# Side-chain substitutions in an antibody Fv against the easA carrier domain

A conserved serine, the usual attachment point for a carrier domain's phosphopantetheine arm, marks this site on the nonribosomal peptide synthetase easA from Emericella nidulans. The site is mostly helical, with nonpolar side chains set among charged ones.

Target sequence: EPETLLERQVQQAWADVLRLPPTQIPIEHKSFLSVGGDSITAMHVVSWLRVRGITVAVRDVLESKSVAQLAQTAEVKD

Starting Fv: VH: EVQLQQSGPELVKPGASVKISCKTSGYTFEDNLIYWVKQSLGKSLEWIGGNLFEFDNPTYKQFFKGKATLTVDKSSSTAYMELRSLTSEDSAVYYCARNDNPFNLAMYFWGQGTSVTVSS VL: DIVMTQSQKFMSTSVGDRVSVTCKSSQNVGNYLAWYQQKPGQSPKALIYSASNRASGVPDHFTGSGSGTDFTLTISNVQSADLAEYFCQQEYNSNFTFGGGTKLEIK

Backbone model:
């Protein structure tokens, strides 16, 4: 249940990279690692978002507690 | 100008452990993955696992869990792989490798390799 | 594991020829495929990433093509320096796997 377009894009990035339906990626309360992510898939998330004009650090992908929290770290290119 | 310098050859007894170093220099270490690869004589390349320099959080191929331990010492720009409980099946050349940038996860830069020989 | 198959273990060719090294994946890997060259006694060297992009310093007679499950490394106007073994590798998921290799011999 993303509140923003950015949250929706982060959710979709996790889903695509992890090969999961977006409905299995909660917006809150689950970290990337807890849904099956790792350092390599975290780098894929960085790439997925960057080509769409959204910048996150790999550290933030690994350390954020949720999709919502990661979205708060993102820098969006015009 | 990115360089990965690995530690020298190892000749060890069965049951021992070795720790291979991979010192990086050049461009940058942030947001970079260090990969480890095994190549036995006459065999293809096998990916062992990877680790982040910025954030010591290793990922392993299942077969190598319990065999290999990957660590990073950020202050010395050095990645390590420890192999434990060595057998003759572990005799191989081991490489470290690094990606180029976040958009290119290929094993772009390679170390020179470290030969490990497990003798009886 | 995603199995990467290089059906030709050995290929023999002559300087000036055009050769194609093939790689097939057991499932769709999109364009997440790299090619490596390993000359005798040397470390592997990246040639191609993302199926078709040449790594820095790689001569333009190396061309990567394909997507999905079928990939080709084409070496046009083969040079004696192209004597090497060539490996494909998928980076589609975090469990990276390599092809078995294709050794190119130059007559």
């Amino acid at each position: 249940e993303p509140e923003t377009l950015l949250e929706r894009q982060v959710q979709q990035a996790w889903a695509d990279v992890l090969r999961l339906p977006p409905t299995q990626i909660p917006i809150e309360h689950k970290s990337f690692l807890s849904v099956g992510g790792d350092s390599i898939t975290a780098m894929h998330v960085v790439s997925w978002l960057r080509v769409r004009g959204i910048t996150v650090a790999v550290r933030d992908v690994l350390e954020s507690k949720s999709v919502a929290q990661l979205a708060q770290t993102a820098e969006v290119k015009d | 100008e990115v360089q990965l310098q690995q530690s020298g050859p190892e000749l060890v007894k069965p049951g021992a452990s070795v720790k291979i170093s991979c010192k990086t220099s050049g461009y940058t270490f942030e947001d970079n993955l260090i990969y480890w690869v095994k190549q036995s004589l006459g065999k293809s390349l096998e990916w062992i696992g990877g680790n982040l320099f910025e954030f010591d959080n290793p990922t392993y191929k299942q077969f190598f869990k319990g065999k290999a331990t990957l660590t990073v010492d950020k202050s010395s720009s050095t990645a390590y792989m420890e192999l434990r409980s060595l057998t003759s099946e572990d005799s191989a050349v081991y490489y470290c490798a690094r990606n180029d940038n976040p958009f290119n996860l290929a094993m772009y830069f390679w170390g020179q390799g470290t030969s490990v020989t497990v003798s009886s | 594991d995603i199995v990467m198959t290089q059906s030709q273990k050995f290929m023999s060719t002559s300087v000036g020829d055009r050769v194609s090294v093939t790689c097939k994946s057991s499932q769709n890997v999109g364009n997440y495929l790299a090619w490596y060259q390993q000359k005798p006694g040397q470390s592997p060297k990246a040639l191609i990433y993302s199926a078709s992009n040449r790594a820095s310093g790689v001569p333009d007679h190396f061309t990567g093509s394909g997507s999905g499950t079928d990939f080709t490394l084409t070496i046009s106007n083969v040079q004696s320096a192209d004597l090497a073994e060539y490996f494909c590798q998928q980076e589609y998921n975090s469990n990276f796997t390599f092809g078995g290799g294709t050794k190119l011999e130059i007559k």

The serine is S39. Antibody residues are labelled heavy-chain or light-chain and numbered sequentially along each chain, not by an antibody scheme; unlabelled residues belong to the target. Each variant was made from the running best, initially the starting Fv, and compared with it. All structures and binding changes came from computation, and none was checked by measurement.

Variant 1. Heavy-chain F55M replaced a CDR-H2 phenylalanine that lay against R59, L62 and E63. Predicted affinity was essentially unchanged, and the substitution was not kept. Methionine still met R59 and L62, while heavy-chain T59 gained a hydrogen bond to the S39 backbone. A flexible nonpolar chain could apparently stand in for the ring.

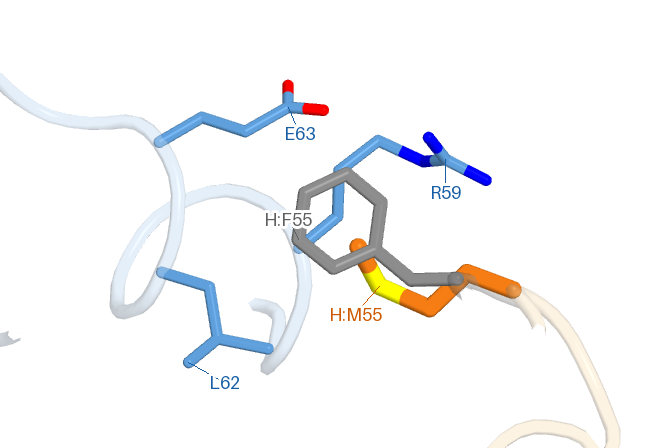
Heavy-chain F55M beside R59, L62 and E63, with the old side chain in gray, the new one in orange and target residues in blue. Here and below, any dashes link polar atoms that lie close in one sampled model; a bond that most other predictions lack is treated as absent in the text.

Variant 2. Light-chain Y92N altered a CDR-L3 tyrosine that packed against R19 and hydrogen-bonded to it, including through a backbone contact. The variant ranked about level and was set aside. Asparagine retained only a hydrogen bond to R19, suggesting that the ring's packing added little.

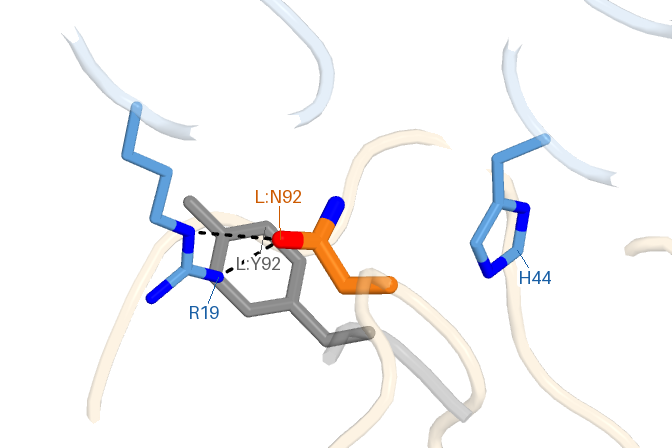
Light-chain Y92N with R19 and H44.

Variant 3. Heavy-chain P102G removed a CDR-H3 proline that made a backbone hydrogen bond with S47. Predicted binding hardly moved, so proline stayed. Glycine had no stable contact with the target, which implies that proline had contributed only modestly.

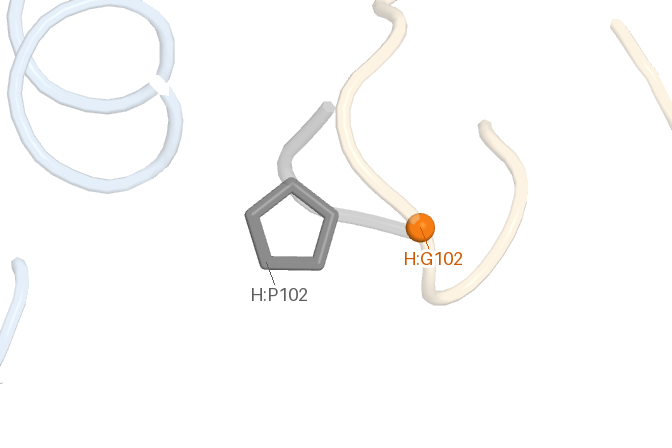
Heavy-chain P102G, with the old binder laid onto the new pose and no target residue close enough to draw.

Variant 4. Heavy-chain F55H put a smaller, polar ring in place of the phenylalanine touching R59, L62 and E63. It was computed to be neutral and was not adopted. Histidine kept L62 and E63 but left R59, and heavy-chain T59 picked up a hydrogen bond to S39. These changes may have offset each other.

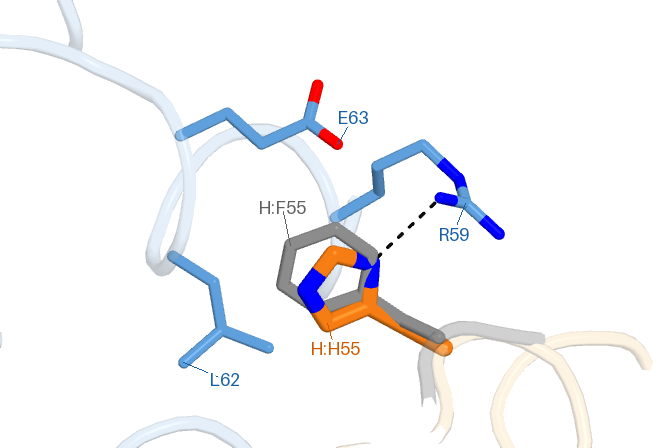
Heavy-chain F55H with R59, L62 and E63.

Variant 5. Heavy-chain F103L shortened a CDR-H3 residue that rested on S47, R50 and V51. Predicted affinity was higher, and this became the running best. Leucine touched only R50, so added contact cannot explain the gain. Perhaps the smaller side chain let the loop settle more comfortably against the helix.

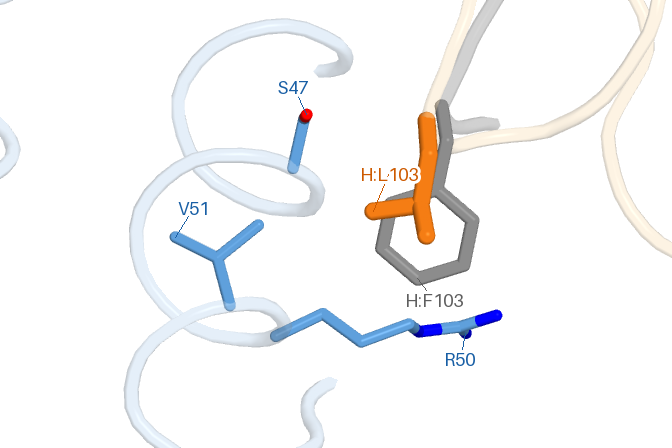
Heavy-chain F103L with S47, R50 and V51.

Variant 6. Heavy-chain F55L exchanged the ring on R59, L62 and E63 for a branched aliphatic group. The variant ranked higher and was carried forward. Leucine packed against V58 and R59. Neither methionine nor histidine had reached V58, so a snug fit against that valine was a plausible source of the gain.

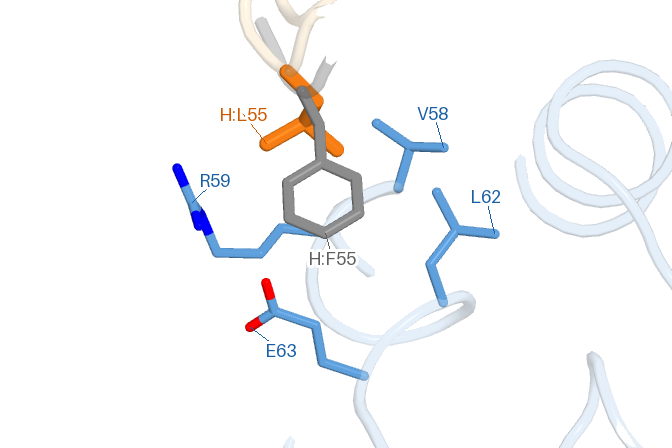
Heavy-chain F55L with V58, R59, L62 and E63.

Variant 7. Light-chain Y92F deleted the hydroxyl from the tyrosine, which now met R19 through packing and a backbone hydrogen bond. No real change in affinity was predicted, and the running best stood. Phenylalanine preserved both interactions, so the hydroxyl seemed dispensable.

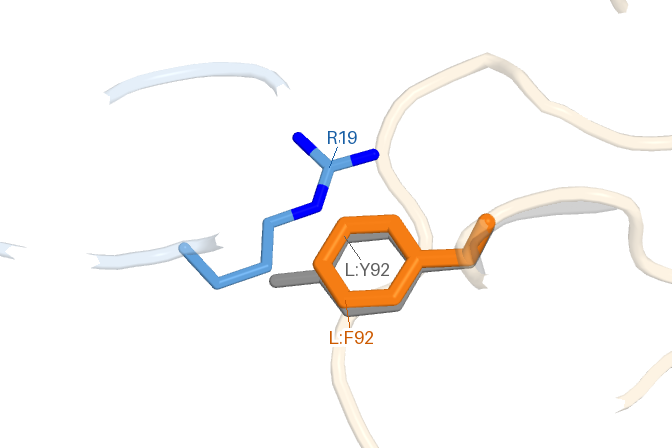
Light-chain Y92F with R19.

Variant 8. Heavy-chain T59R lengthened a CDR-H2 threonine that packed on D38 and I40 and hydrogen-bonded to the side chain and backbone of S39. The variant was predicted to bind far more weakly and was dropped. Arginine formed a salt bridge with D38, but the S39 bonds disappeared and heavy-chain L52 lost M43. The new charge pair probably could not repay the loss of a short, closely fitted polar group.

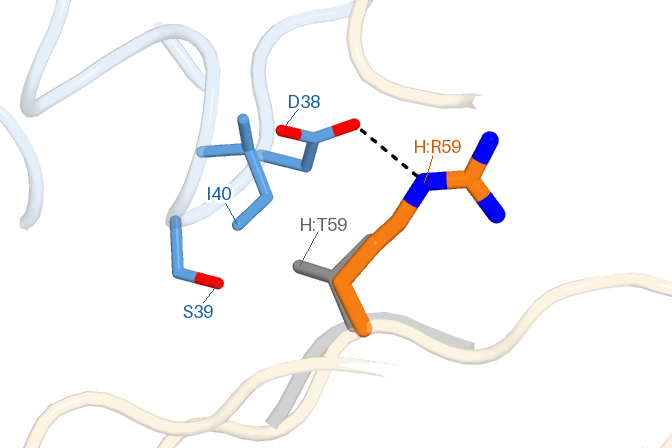
Heavy-chain T59R with D38, S39 and I40.

Variant 9. Heavy-chain Y35V shrank a CDR-H1 tyrosine that only grazed I40. This was computed to be strongly unfavorable and was rejected. Valine made no lasting target contact, and losses appeared elsewhere: heavy-chain L52 left V58, heavy-chain T59 lost its bond to the S39 backbone, and light-chain Y92 lost its bond with R19. The tyrosine likely supported the surrounding loops.

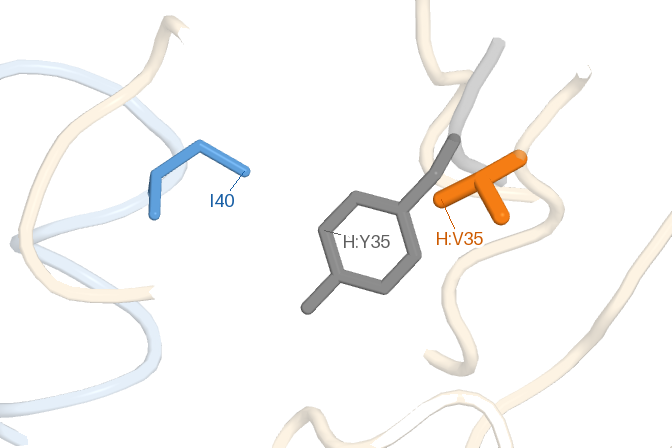
Heavy-chain Y35V with I40.

Variant 10. Light-chain Y92E introduced an acid where tyrosine had packed and made a backbone hydrogen bond with R19. Its rank was about the same, so it was not retained. Glutamate formed a salt bridge with R19, and light-chain Q27 and N28 also hydrogen-bonded to that arginine. On an exposed loop, competition from water may have cancelled the benefit.

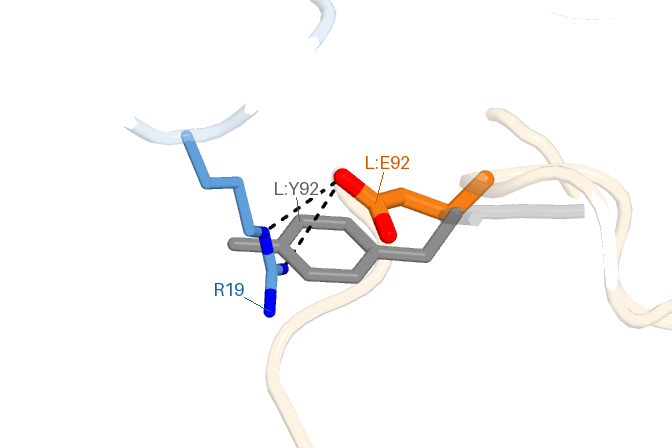
Light-chain Y92E with R19.

Variant 11. Heavy-chain L52F enlarged a CDR-H2 leucine nestled against S39, M43 and V58. Predicted affinity fell sharply, and leucine remained. Phenylalanine touched the same residues, but heavy-chain L55 lost V58, and heavy-chain T59 lost both D38 and its bond to the S39 backbone. The ring seemed to crowd its neighbors out of position.

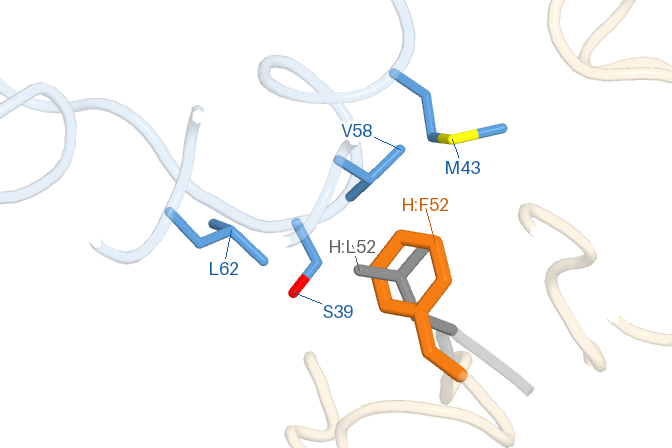
Heavy-chain L52F with S39, M43, V58 and L62.

Variant 12. Heavy-chain N99T changed a CDR-H3 asparagine in marginal contact with M43. It was expected neither to help nor to hurt and was left behind. Threonine had no persistent target contact, while heavy-chain D31 came to touch M43. Little apparently depended on the asparagine's contact.

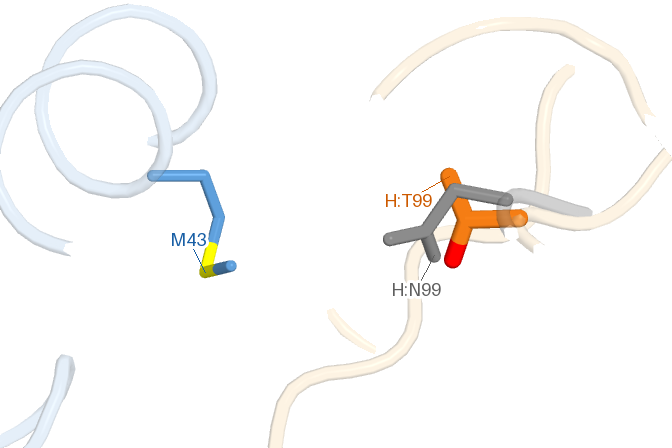
Heavy-chain N99T with M43.

Variant 13. Heavy-chain P102I replaced the proline, which by now lay against R50 as well as making its backbone bond with S47. This variant was predicted to bind more tightly and became the running best. Isoleucine kept those interactions and added packing on M43, V46 and S47. It probably covered a nonpolar stretch of helix that proline and glycine had left open.

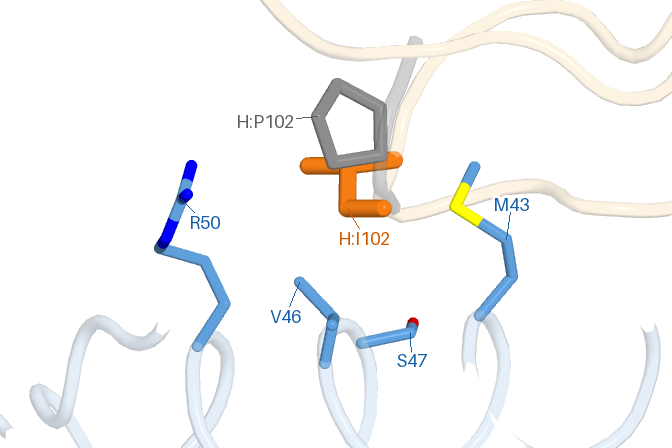
Heavy-chain P102I with M43, V46, S47 and R50.

Variant 14. Light-chain Y92A cut the tyrosine lying against R19 back to a methyl group. The computed effect was negligible, and tyrosine was kept. Alanine merely brushed V17 and R19, while light-chain N28 gained a backbone hydrogen bond with R19. As with asparagine, phenylalanine and glutamate, side-chain identity seemed to matter little here.

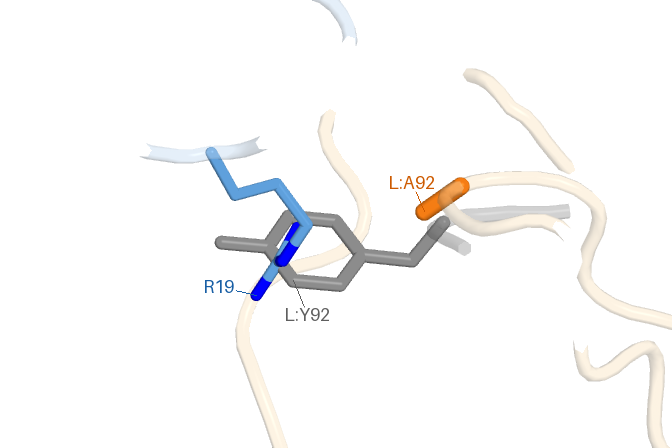
Light-chain Y92A with R19.

Variant 15. Light-chain Y32N swapped out a CDR-L1 tyrosine that was then packing on R19. The variant ranked alongside the running best without replacing it. Asparagine scarcely reached R19, and a salt bridge between heavy-chain E30 and R50 was also lost. Neither interaction appeared essential.

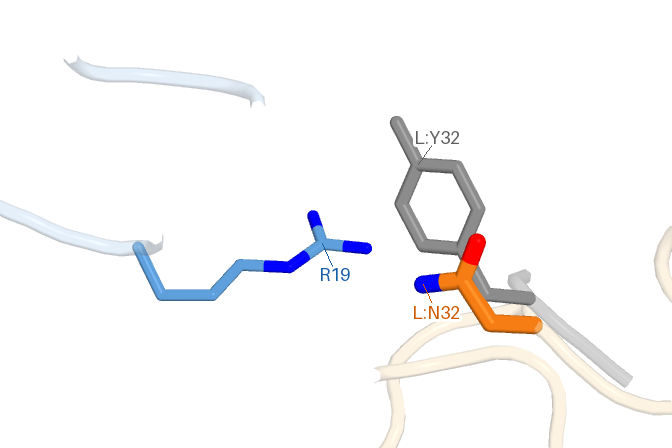
Light-chain Y32N with R19.

Variant 16. Heavy-chain L105V shortened a CDR-H3 leucine seated on M43 and H44. The substitution was expected to hurt badly and was discarded. Valine still touched both, but heavy-chain I102 lost its packing on S47, heavy-chain N57 its packing on S39, and heavy-chain T59 a hydrogen bond to S39. Valine's shorter reach and earlier branching may have shifted how the Fv sat on the helix.

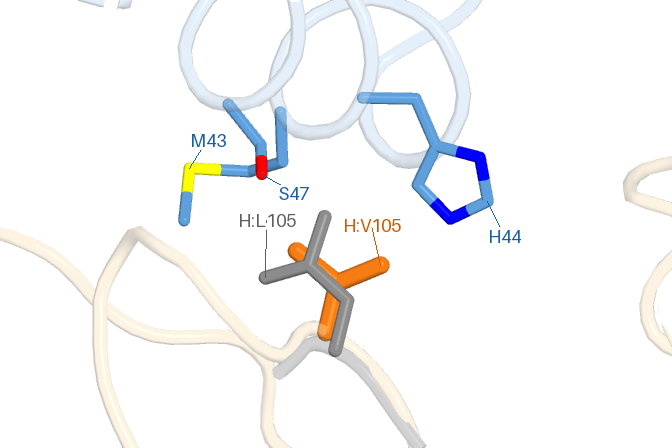
Heavy-chain L105V with M43, H44 and S47.

Variant 17. Heavy-chain I102K placed a positive charge where isoleucine covered M43, V46, S47 and R50. It ranked much lower, and isoleucine stayed. Lysine found no stable contact, and the salt bridge from heavy-chain E30 to R50 vanished. Since contact-free glycine had earlier matched proline, lysine may have paid for repulsion from R50 on top of the lost packing.

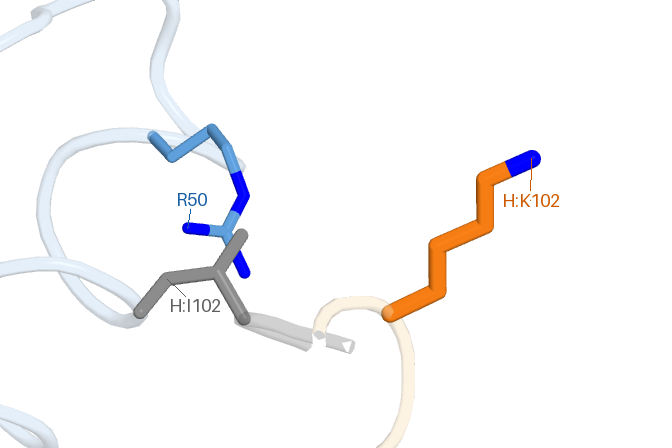
Heavy-chain I102K near R50, with the old binder laid onto the new pose.

The best design overall was variant 13, carrying heavy-chain F55L/P102I/F103L. It ranked far above the starting Fv, and its interface was predicted with confidence.

Final Fv: VH: EVQLQQSGPELVKPGASVKISCKTSGYTFEDNLIYWVKQSLGKSLEWIGGNLFELDNPTYKQFFKGKATLTVDKSSSTAYMELRSLTSEDSAVYYCARNDNILNLAMYFWGQGTSVTVSS VL: DIVMTQSQKFMSTSVGDRVSVTCKSSQNVGNYLAWYQQKPGQSPKALIYSASNRASGVPDHFTGSGSGTDFTLTISNVQSADLAEYFCQQEYNSNFTFGGGTKLEIK

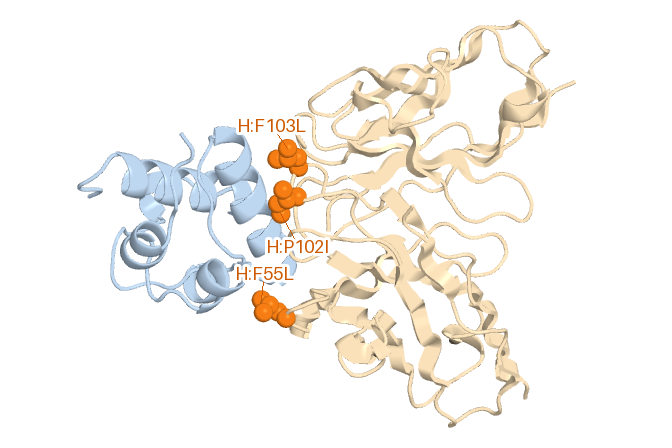
The whole final complex, with the target in pale blue, the binder in pale orange and side chains that differ from the start as orange spheres.

The predictions favored well-fitted aliphatic side chains against this target's helices: leucine at heavy-chain 52 and 105 around M43, isoleucine at heavy-chain 102 across M43, V46, S47 and R50, and leucine at heavy-chain 55 on V58 and heavy-chain 103 on R50. They also favored keeping the small, hydrogen-bonding heavy-chain T59 at S39 and the apparently supportive heavy-chain Y35. I40 was surrounded by heavy-chain L33 and W47 and light-chain S94 and F96, none of which was varied. Light-chain 32 and 92, facing R19, tolerated the changes tried but offered no predicted gain.

The changes to avoid, by these predictions, were a bulky ring at heavy-chain 52, shortening at heavy-chain 35 or 105, lysine at heavy-chain 102 beside R50, and trading the S39 hydrogen bonds for a salt bridge. Close nonpolar fit was favored over added charge pairs.